# Mutating a minibinder against a peptidase MA-like domain

The surface that the binder covers is largely helical, with contributions from a strand and several loops. It mixes aliphatic and aromatic side chains with charged groups and exposed backbone. It belongs to a peptidase MA-like domain-containing protein from the Terrabacteria group. All structures and binding effects described here are computed, not measured.

Target sequence: MSNKFIEDLSIRLAQRSKRQLIEGMISRTPHQVATEKAVAALQVYPLLLLLLAHDYPTKVWILDKGEKPSSAAILSPRVRRKRWHSTCIGVDDCEGLTDVVDSYVAMVVSWKTLLVMRHEFAHVVTTFFSPATRRKIERLYVDARAHATFTEPLAGESLGEYIACAMSYYFFPDLREELLAVDPALYNAVDEILGQAELVSQRIGQLDMGRVATPEPELNLAR

Starting sequence of the 82-residue minibinder: MSDEFDREDFRKRLLWHYSRFIRRIVIAALSNSSSSDDDDRVESVKELVKDLMPFLADDDDDGDSLFKEITKDVSAYLKKEK

The two are predicted to dock like this:
Amino acid sequence: MSNKFIEDLSIRLAQRSKRQLIEGMISRTPHQVATEKAVAALQVYPLLLLLLAHDYPTKVWILDKGEKPSSAAILSPRVRRKRWHSTCIGVDDCEGLTDVVDSYVAMVVSWKTLLVMRHEFAHVVTTFFSPATRRKIERLYVDARAHATFTEPLAGESLGEYIACAMSYYFFPDLREELLAVDPALYNAVDEILGQAELVSQRIGQLDMGRVATPEPELNLAR
Amino acid sequence: MSDEFDREDFRKRLLWHYSRFIRRIVIAALSNSSSSDDDDRVESVKELVKDLMPFLADDDDDGDSLFKEITKDVSAYLKKEK
């Protein structure tokens, strides 16, 4: 039996586990087509990152046509009243929104395009980055602002949008090439993060996670 | 679009989830191992935890404490397996 056959089987098992994780994060969907689009959009992320988001947990609220983000019950009251300056006048002007609530990360998103969903989930993923990883990318952001090396105007609006634009671009072949051409340092950082996550994900994907009864961790561990 | 939030408070909650998350992966790895040598099993688990740490925690006091606690719990788990 060749290593290629075993590798292909591991990829198929990881993709099935990814669907279960993604569907488990969806707290509201308008219909199955929107659900399938969310699976297709998020399935490109490494298993490790989907597991982290799922286990924290993350709640995904998919909006149908005409529905307002402020209708999503998973948003905190503070975010519902928040107004952004020049780029987004209010919550209901956004196609997607990520909110860190006390007990979960909330992702509210329209199901219009894969790009919007991938962009918004990038905000979820980046909330889990270590401080060292964030500082590394922040230095790249400062340099990108100084040289105006942004793939689109949104990428220049904040560190969070800088990262999210890059990660969403990475998952589309043409946009990935544009990211590499415009901001090669950011491309290399994203490629390294996602590549390392994928290597660990392959080891995790071979495990039978459903056979394990995990004891509740001690409450004082988070200190 | 992302809202601003208290990253220090979030990190404290995240370290709690790191312990839970890592334990589930570690126990699955131990349950799937065919090795009968406990020292080999422990070392394999330490390697897996080291690969996870760059994504989950820095090499700061919180990260070092998390790693030590996970390693200690793994050793205790293996002893209870007998």
């Amino acid at each position: 039996m060749s290593n290629k056959f075993i590798e292909d089987l591991s990829i198929r098992l990881a993709q099935r586990s990814k669907r279960q994780l993604i569907e488990g994060m969806i707290s509201r969907t308008p219909h199955q087509v929107a659900t399938e689009k969310a699976v297709a959009a998020l399935q490109v992320y490494p298993l490790l990152l989907l597991l982290l988001a799922h286990d924290y947990p993350t709640k995904v609220w998919i909006l149908d046509k005409g529905e307002k983000p402020s209708s999503a019950a998973i948003l905190s009251p503070r975010v519902r009243r928040k107004r952004w300056h020049s780029t987004c006048i209010g919550v209901d002007d956004c196609e997607g929104l990520t909110d860190v609530v006390d007990s979960y990360v909330a992702m509210v998103v329209s199901w219009k395009t894969l790009l919007v969903m991938r962009h918004e989930f990038a905000h979820v993923v980046t909330t889990f980055f270590s401080p060292a990883t964030r500082r590394k990318i922040e230095r790249l952001y400062v340099d990108a602002r100084a040289h105006a090396t942004f793939t689109e105007p949104l990428a220049g609006e904040s560190l969070g949008e800088y990262i999210a634009c890059a990660m969403s671009y990475y998952f589309f072949p043409d946009l990935r090439e544009e990211l590499l051409a415009v901001d090669p340092a950011l491309y290399n950082a994203v490629d390294e993060i996602l590549g390392q996550a994928e290597l660990v994900s392959q080891r995790i994907g071979q495990l039978d996670m459903g056979r394990v009864a995990t004891p509740e961790p001690e409450l004082n561990l988070a200190r | 679009m992302s809202d601003e939030f208290d990253r220090e408070d979030f990190r404290k909650r995240l370290l709690w989830h790191y312990s839970r998350f890592i334990r589930r992966i570690v126990i699955a790895a131990l349950s799937n191992s065919s090795s009968s040598d406990d020292d080999d099993r422990v070392e394999s688990v330490k390697e897996l935890v080291k690969d996870l740490m760059p994504f989950l925690a820095d090499d700061d006091d919180d990260g070092d404490s998390l790693f030590k606690e996970i390693t200690k719990d793994v050793s205790a788990y293996l002893k209870k397996e007998k």

The binder's first helix runs past target Tyr56, Phe128 and Leu52 towards Leu207, while its second lies against target Val200 and Arg203. Each variant is built from and compared with the template, the best design up to that point. Mutations always refer to the binder.

## H17F+S34P

Binder His17, in the first helix, rests against target Tyr56 and hydrogen-bonds to its backbone. Binder Ser34 lies in a loop without lasting target contact. The modelled interface improves, and the variant becomes the template.

Phe17 gives up the hydrogen bond but touches target Leu52 and Asp55 as well as Tyr56, while Pro34 stays clear of the target. A nonpolar ring may suit this partly hydrophobic patch better than histidine, although proline could also contribute by stiffening the loop.

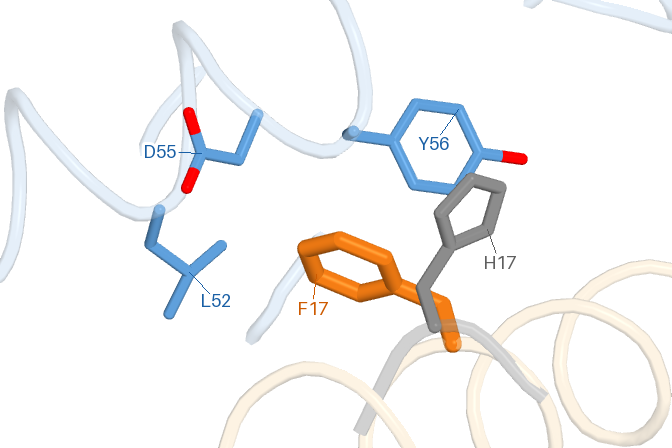
H17F beside target Leu52, Asp55 and Tyr56, with the old side chain in gray, the new one in orange and target residues in blue. The close-ups each come from a single predicted structure, whose polar contacts are dashed; some don't hold up in repeat predictions, and the text doesn't count them.

## R7E+F55I+A57L

Binder Arg7 lies against the like-charged target Arg134. In the second helix, binder Phe55 contacts target Leu48, Ile193, Gln196 and Ala197, and the nearby binder Ala57 grazes target Ser130. This variant ranks better, so all three mutations are carried forward.

The pose shifts, and Glu7 makes no persistent contact. Ile55 meets target Leu48, Gln196 and Val200, retaining the backbone hydrogen bond from its position to Ser130, which Leu57 only brushes. Binder Asp58 loses its own bond to that serine. Relief of charge repulsion and a better aliphatic fit are both plausible but cannot be separated.

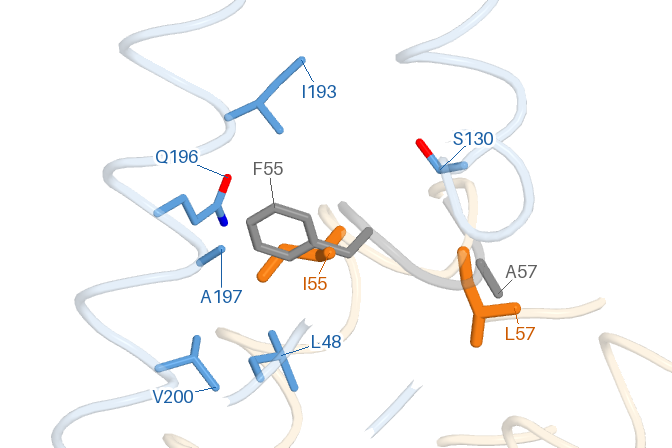
F55I+A57L with target Leu48, Ser130, Ile193, Gln196, Ala197 and Val200.

## F10W+R13H

In the first helix, binder Phe10 nestles among target Tyr56, Val100 and Thr127, while binder Arg13 touches target Asp102 and hydrogen-bonds to its backbone. The pair of mutations is predicted to be harmful, and the template stands.

In a shifted pose, Trp10 retains only Thr127, and His13 leans on Tyr56. The indole may be too bulky for the phenylalanine site, or histidine too short to reach Asp102.

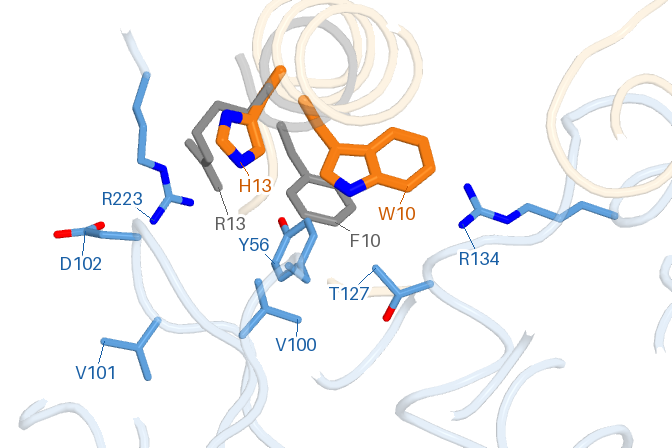
F10W+R13H near target Tyr56, Val100, Asp102 and Thr127.

## L14K+L56V

Binder Leu14, in the first helix, sits against the rings of target Tyr56 and Phe128. Binder Leu56, in the second, touches target Leu52. With both replaced, the modelled interface deteriorates.

Val56 still reaches Leu52. Lys14, however, leaves the rings, hydrogen-bonds to the backbone of target Thr127 and approaches the positive Arg134. Binder Phe10 also loses Thr127. Placing a charge in a hydrophobic site is the likelier cause, though it is not tested alone.

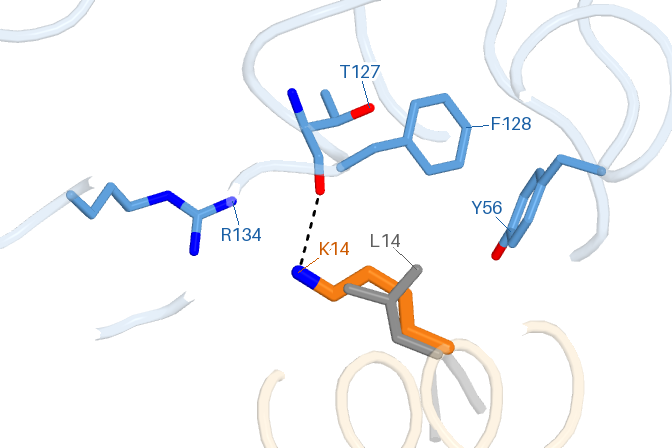
L14K with target Tyr56, Thr127, Phe128 and Arg134.

## V42A

Binder Val42, in the second helix, has no steady contact with the target. The alanine variant is expected to be a stronger binder and takes over as the template.

Ala42 makes no lasting contact either, so the interface offers no explanation. Alanine favors helices more than the β-branched valine does, which may steady the binder's fold.

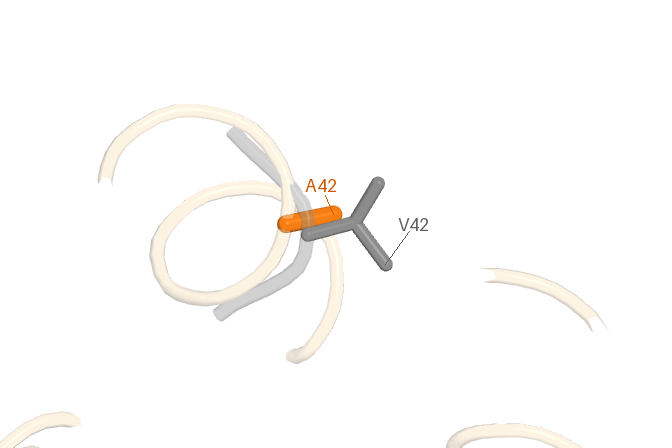
V42A, with no target residue near enough to draw.

## D37Q+R41K

Neither binder Asp37, in the loop between the helices, nor binder Arg41, in the second helix, engages the target consistently. The double mutant ranks worse and is set aside.

Gln37 and Lys41 are equally detached, leaving the result unexplained by target contacts.

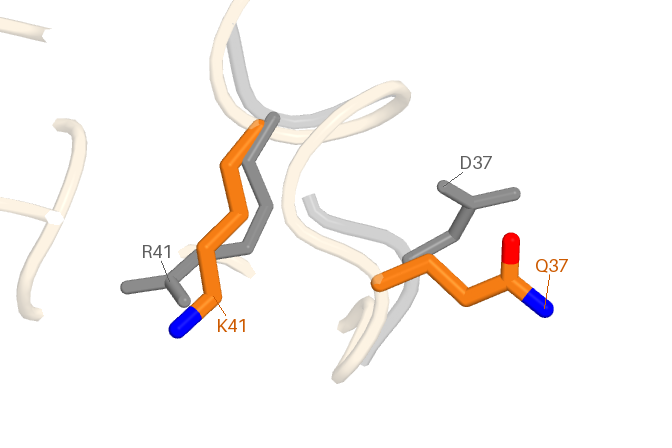
D37Q+R41K, with no target residue within drawing range.

## Y18F

Binder Tyr18, in the first helix, lies against target Phe128 and hydrogen-bonds to its backbone. Removing the hydroxyl is predicted to be harmful.

Phe18 keeps the contact with Phe128 and adds target Leu52, but the hydrogen bond disappears. Elsewhere, binder Arg20 reaches target Leu219 and binder Ile55 reaches target Ala197. The hydroxyl apparently matters more than these gains, perhaps because it satisfies a backbone group that binding shields from water.

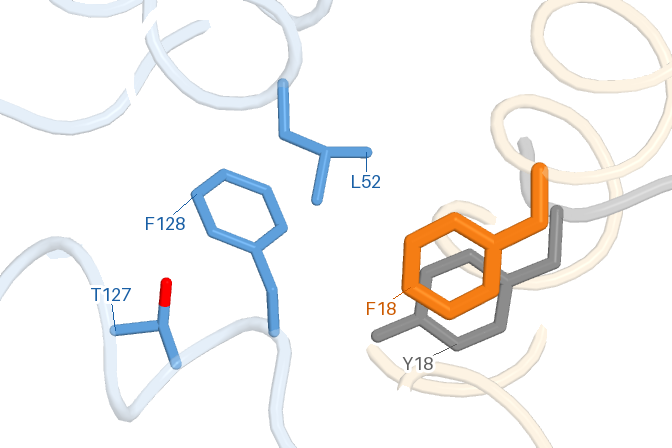
Y18F next to target Leu52, Thr127 and Phe128.

## S2L+D37Q+R41K

Binder Ser2, in the N-terminal tail, lacks a stable target contact, as do binder Asp37 and Arg41. This combination is expected to be a weaker binder than the template.

The pose moves. Leu2 meets target Thr98 and His123 and forms a backbone hydrogen bond to Glu161, while binder Met1 engages target Cys94, Gly96 and Thr98. Gln37 and Lys41 remain detached. Binder Asp3 loses its salt bridge to target Arg81, and binder Ser44 its backbone bond to target Arg203. Because D37Q+R41K already ranks worse, the new tail contacts seem merely insufficient to rescue it.

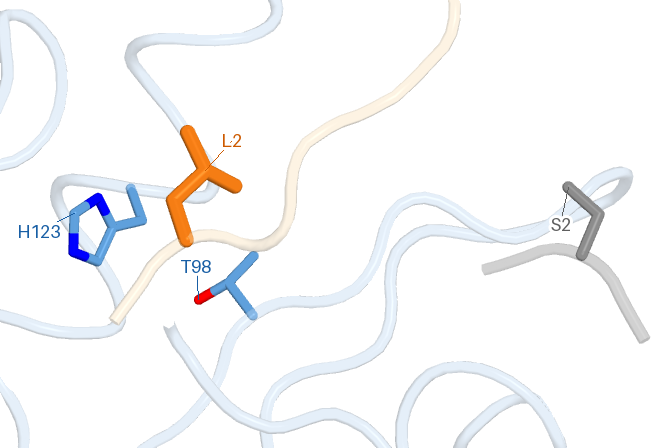
S2L near target Thr98 and His123, with the old binder overlaid on the new pose.

## L48M

Binder Leu48, in the second helix, rests against target Arg203. On changing it to methionine, the modelled interface deteriorates sharply.

Met48 still touches Arg203, while binder Arg11 and Ile55 gain contacts with target Pro131 and Ala197, respectively. None of this explains so large a drop. Leucine's compact, branched shape may support the local packing in a way that flexible methionine cannot.

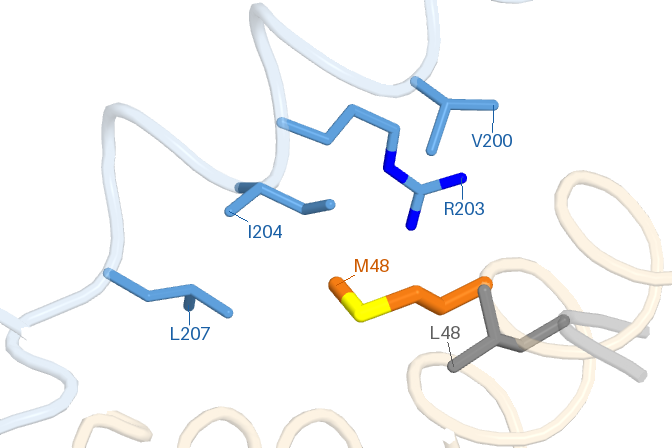
L48M with target Val200, Arg203, Ile204 and Leu207.

## S2L+R11Y

Binder Ser2 in the tail and Arg11 in the first helix both lack enduring target contacts. Mutating them together gives a variant that ranks worse.

Leu2 again finds target Thr98 and His123, Tyr11 lies against target Ser130 and Pro131, and binder Met1 engages target Trp84, Cys94 and Gly96. Meanwhile, binder Asp3 loses its salt bridge to target Arg81, binder Arg13 its bond to target Asp102, and binder Tyr18 its packing against target Phe128. The peripheral gains may come at the expense of more useful interactions.

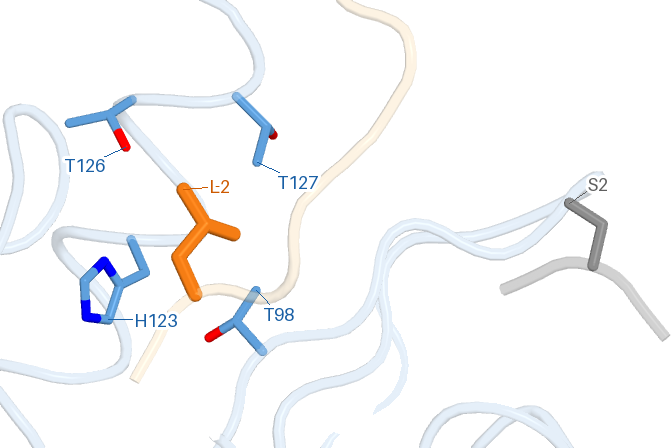
S2L beside target Thr98, His123, Thr126 and Thr127, with the old binder superposed on the new pose.

## L48S+L56M+L57V

Binder Leu48 contacts target Arg203, binder Leu56 contacts target Leu52, and binder Leu57 skims target Ser130. Replacing these leucines is predicted to be very harmful.

The binder can no longer be placed reliably, so new contacts cannot be assigned. Given the result for L48M, the loss of binder Leu48 is a reasonable suspect, but the other mutations may share responsibility.

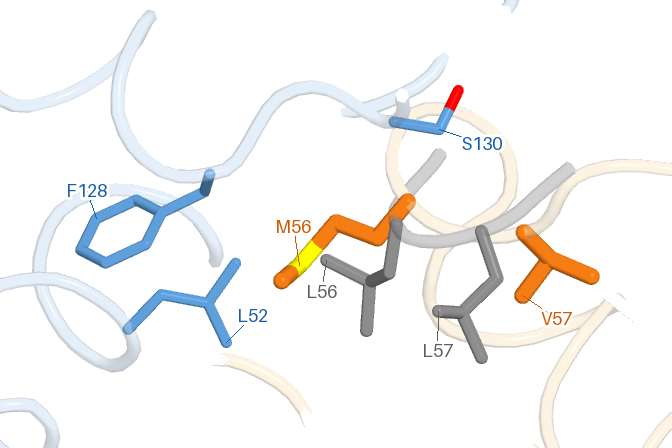
L56M+L57V near target Leu52, Phe128 and Ser130.

## F21L+E47D+L56Y

Binder Phe21, in the first helix, covers target Leu48, Leu51 and Leu52. In the second helix, binder Glu47 lightly touches target Arg203, and binder Leu56 adjoins target Leu52. The triple mutant is expected to be a much weaker binder.

No trustworthy binding geometry emerges. Shrinking residue 21 while enlarging residue 56 could disrupt the fit around the target's leucine cluster, though no individual mutation can be blamed.

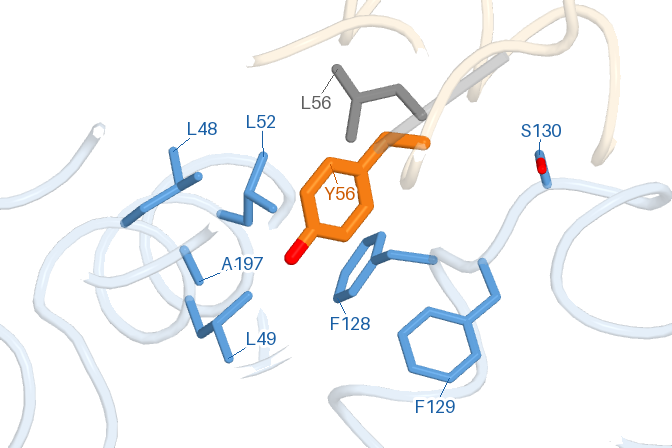
L56Y among target Leu48, Leu49, Leu52, Phe128 and Phe129.

## R11Y

Here binder Arg11, which holds no steady target contact, is mutated alone. The variant ranks worse than the template.

Tyr11 only grazes target Pro131, so the contacts say little about the cause. An exposed ring may be a poor exchange for a well-solvated arginine. This mutation could therefore account for some of the decline in S2L+R11Y.

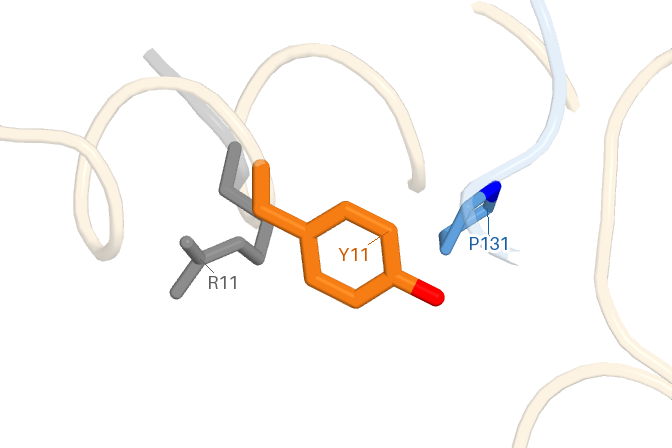
R11Y beside target Pro131.

## F17V+R24Y+I55V

Binder Phe17 contacts target Leu52, Asp55, Tyr56 and Phe128. Further along the first helix, binder Arg24 forms a salt bridge with target Asp55, touches Met209 and hydrogen-bonds to its backbone. Binder Ile55 lies against target Leu48 and Val200, with a backbone bond to Ser130. The modelled interface deteriorates severely.

The binder's placement becomes uncertain. Both valines offer less hydrophobic surface, and tyrosine cannot supply the salt bridge, so several losses may combine.

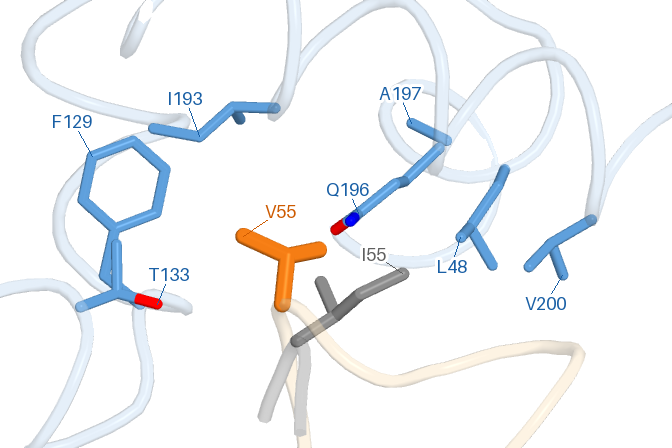
I55V with target Leu48, Phe129, Gln196, Ala197 and Val200.

## E4N+L48M

Binder Glu4, in the tail, has no regular partner on the target, whereas binder Leu48 lies against target Arg203. This variant ranks far worse.

Asn4 stays free and Met48 retains Arg203. Binder Ile55 gains target Ala197, and binder Asp3 loses its salt bridge to target Arg81. Since L48M alone causes a large decline, it is probably the main cause here too.

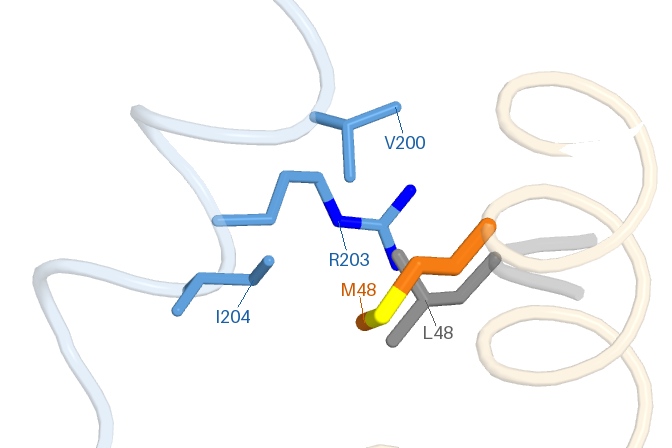
L48M near target Val200, Arg203 and Ile204.

## D3Q+S31Y

Binder Asp3, in the tail, touches target Arg78 and forms a salt bridge with Arg81. Binder Ser31, late in the first helix, makes no sustained contact. A weaker binder is expected from this pair of mutations.

The pose shifts, and Gln3 hydrogen-bonds to the backbone of target Thr98 instead. Tyr31 merely brushes target Arg211, and binder Ile55 adds target Ala197. Losing a negative charge beside the target's arginines is a plausible, though unisolated, cause.

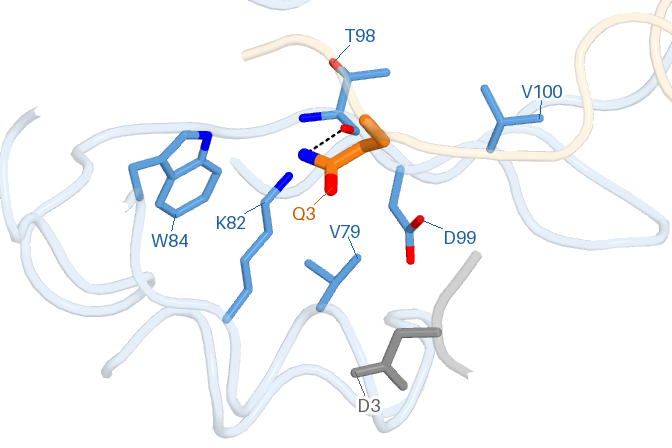
D3Q near target Val79, Lys82, Thr98 and Asp99, with the old binder laid over the new pose.

## A28Q+E47G+D58E

Binder Ala28, in the first helix, fits against target Leu207 and Met209, and binder Glu47 grazes target Arg203. In the loop after the second helix, binder Asp58 touches target Pro131 and Ala132, hydrogen-bonds to the Ala132 backbone and forms a salt bridge with Arg135. Together the mutations are predicted to be strongly harmful.

Gln28 holds no steady contact, and binder Arg24 no longer packs against target Met209. Gly47 still skims Arg203, while Glu58 preserves the polar interactions but loses the packing against Ala132. Glutamine may be too large and polar for its site, and glycine may loosen the second helix.

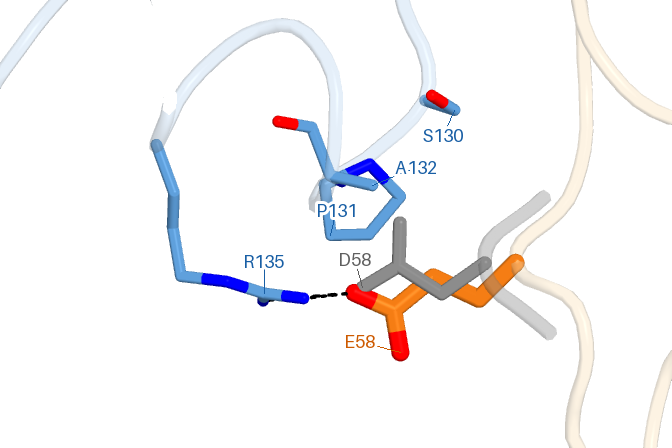
D58E with target Ser130, Pro131, Ala132 and Arg135.

## The resulting design

The best design overall is the V42A variant, which carries R7E+H17F+S34P+V42A+F55I+A57L. It ranks far better than the starting design, and its interface is predicted with confidence.

Final sequence: MSDEFDEEDFRKRLLWFYSRFIRRIVIAALSNSPSSDDDDRAESVKELVKDLMPILLDDDDDGDSLFKEITKDVSAYLKKEK

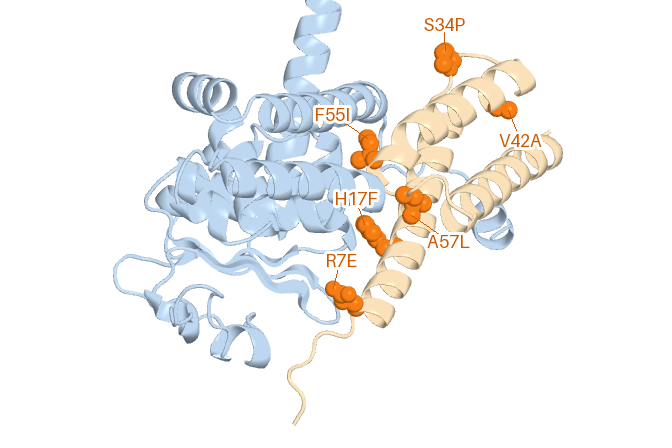
The final complex, with the target in pale blue, the binder in pale orange and side chains that differ from the start as orange spheres.

## What the target wants from a binder

The predictions favor a closely fitted hydrophobic center. Binder Phe10, Leu14, Phe17 and Phe21 cover the surface running from target Val100 and Thr127, past Tyr56 and Phe128, to Leu48, Leu51 and Leu52. Aliphatic binder residues Leu52, Ile55 and Leu56 continue that cover towards target Val200, while binder Ile25 and the small Ala28 meet target Ile204, Leu207 and Met209.

Around this center, the modelled interface uses complementary charges: binder Arg24 pairs with target Asp55, and binder Asp3, Asp51 and Asp58 pair with target Arg81, Arg203 and Arg135, respectively. Binder Arg13 and Tyr18 hydrogen-bond to the target backbone.

Single mutations give the clearest evidence, favoring tyrosine over phenylalanine at binder position 18, alanine over valine at 42, arginine over tyrosine at 11 and, most strongly, leucine over methionine at 48. More tentatively, the combined mutations argue against positive charge near target Arg134, smaller side chains at binder positions 17 and 21, larger ones at 10 and 28, and added tail contacts that displace existing interactions.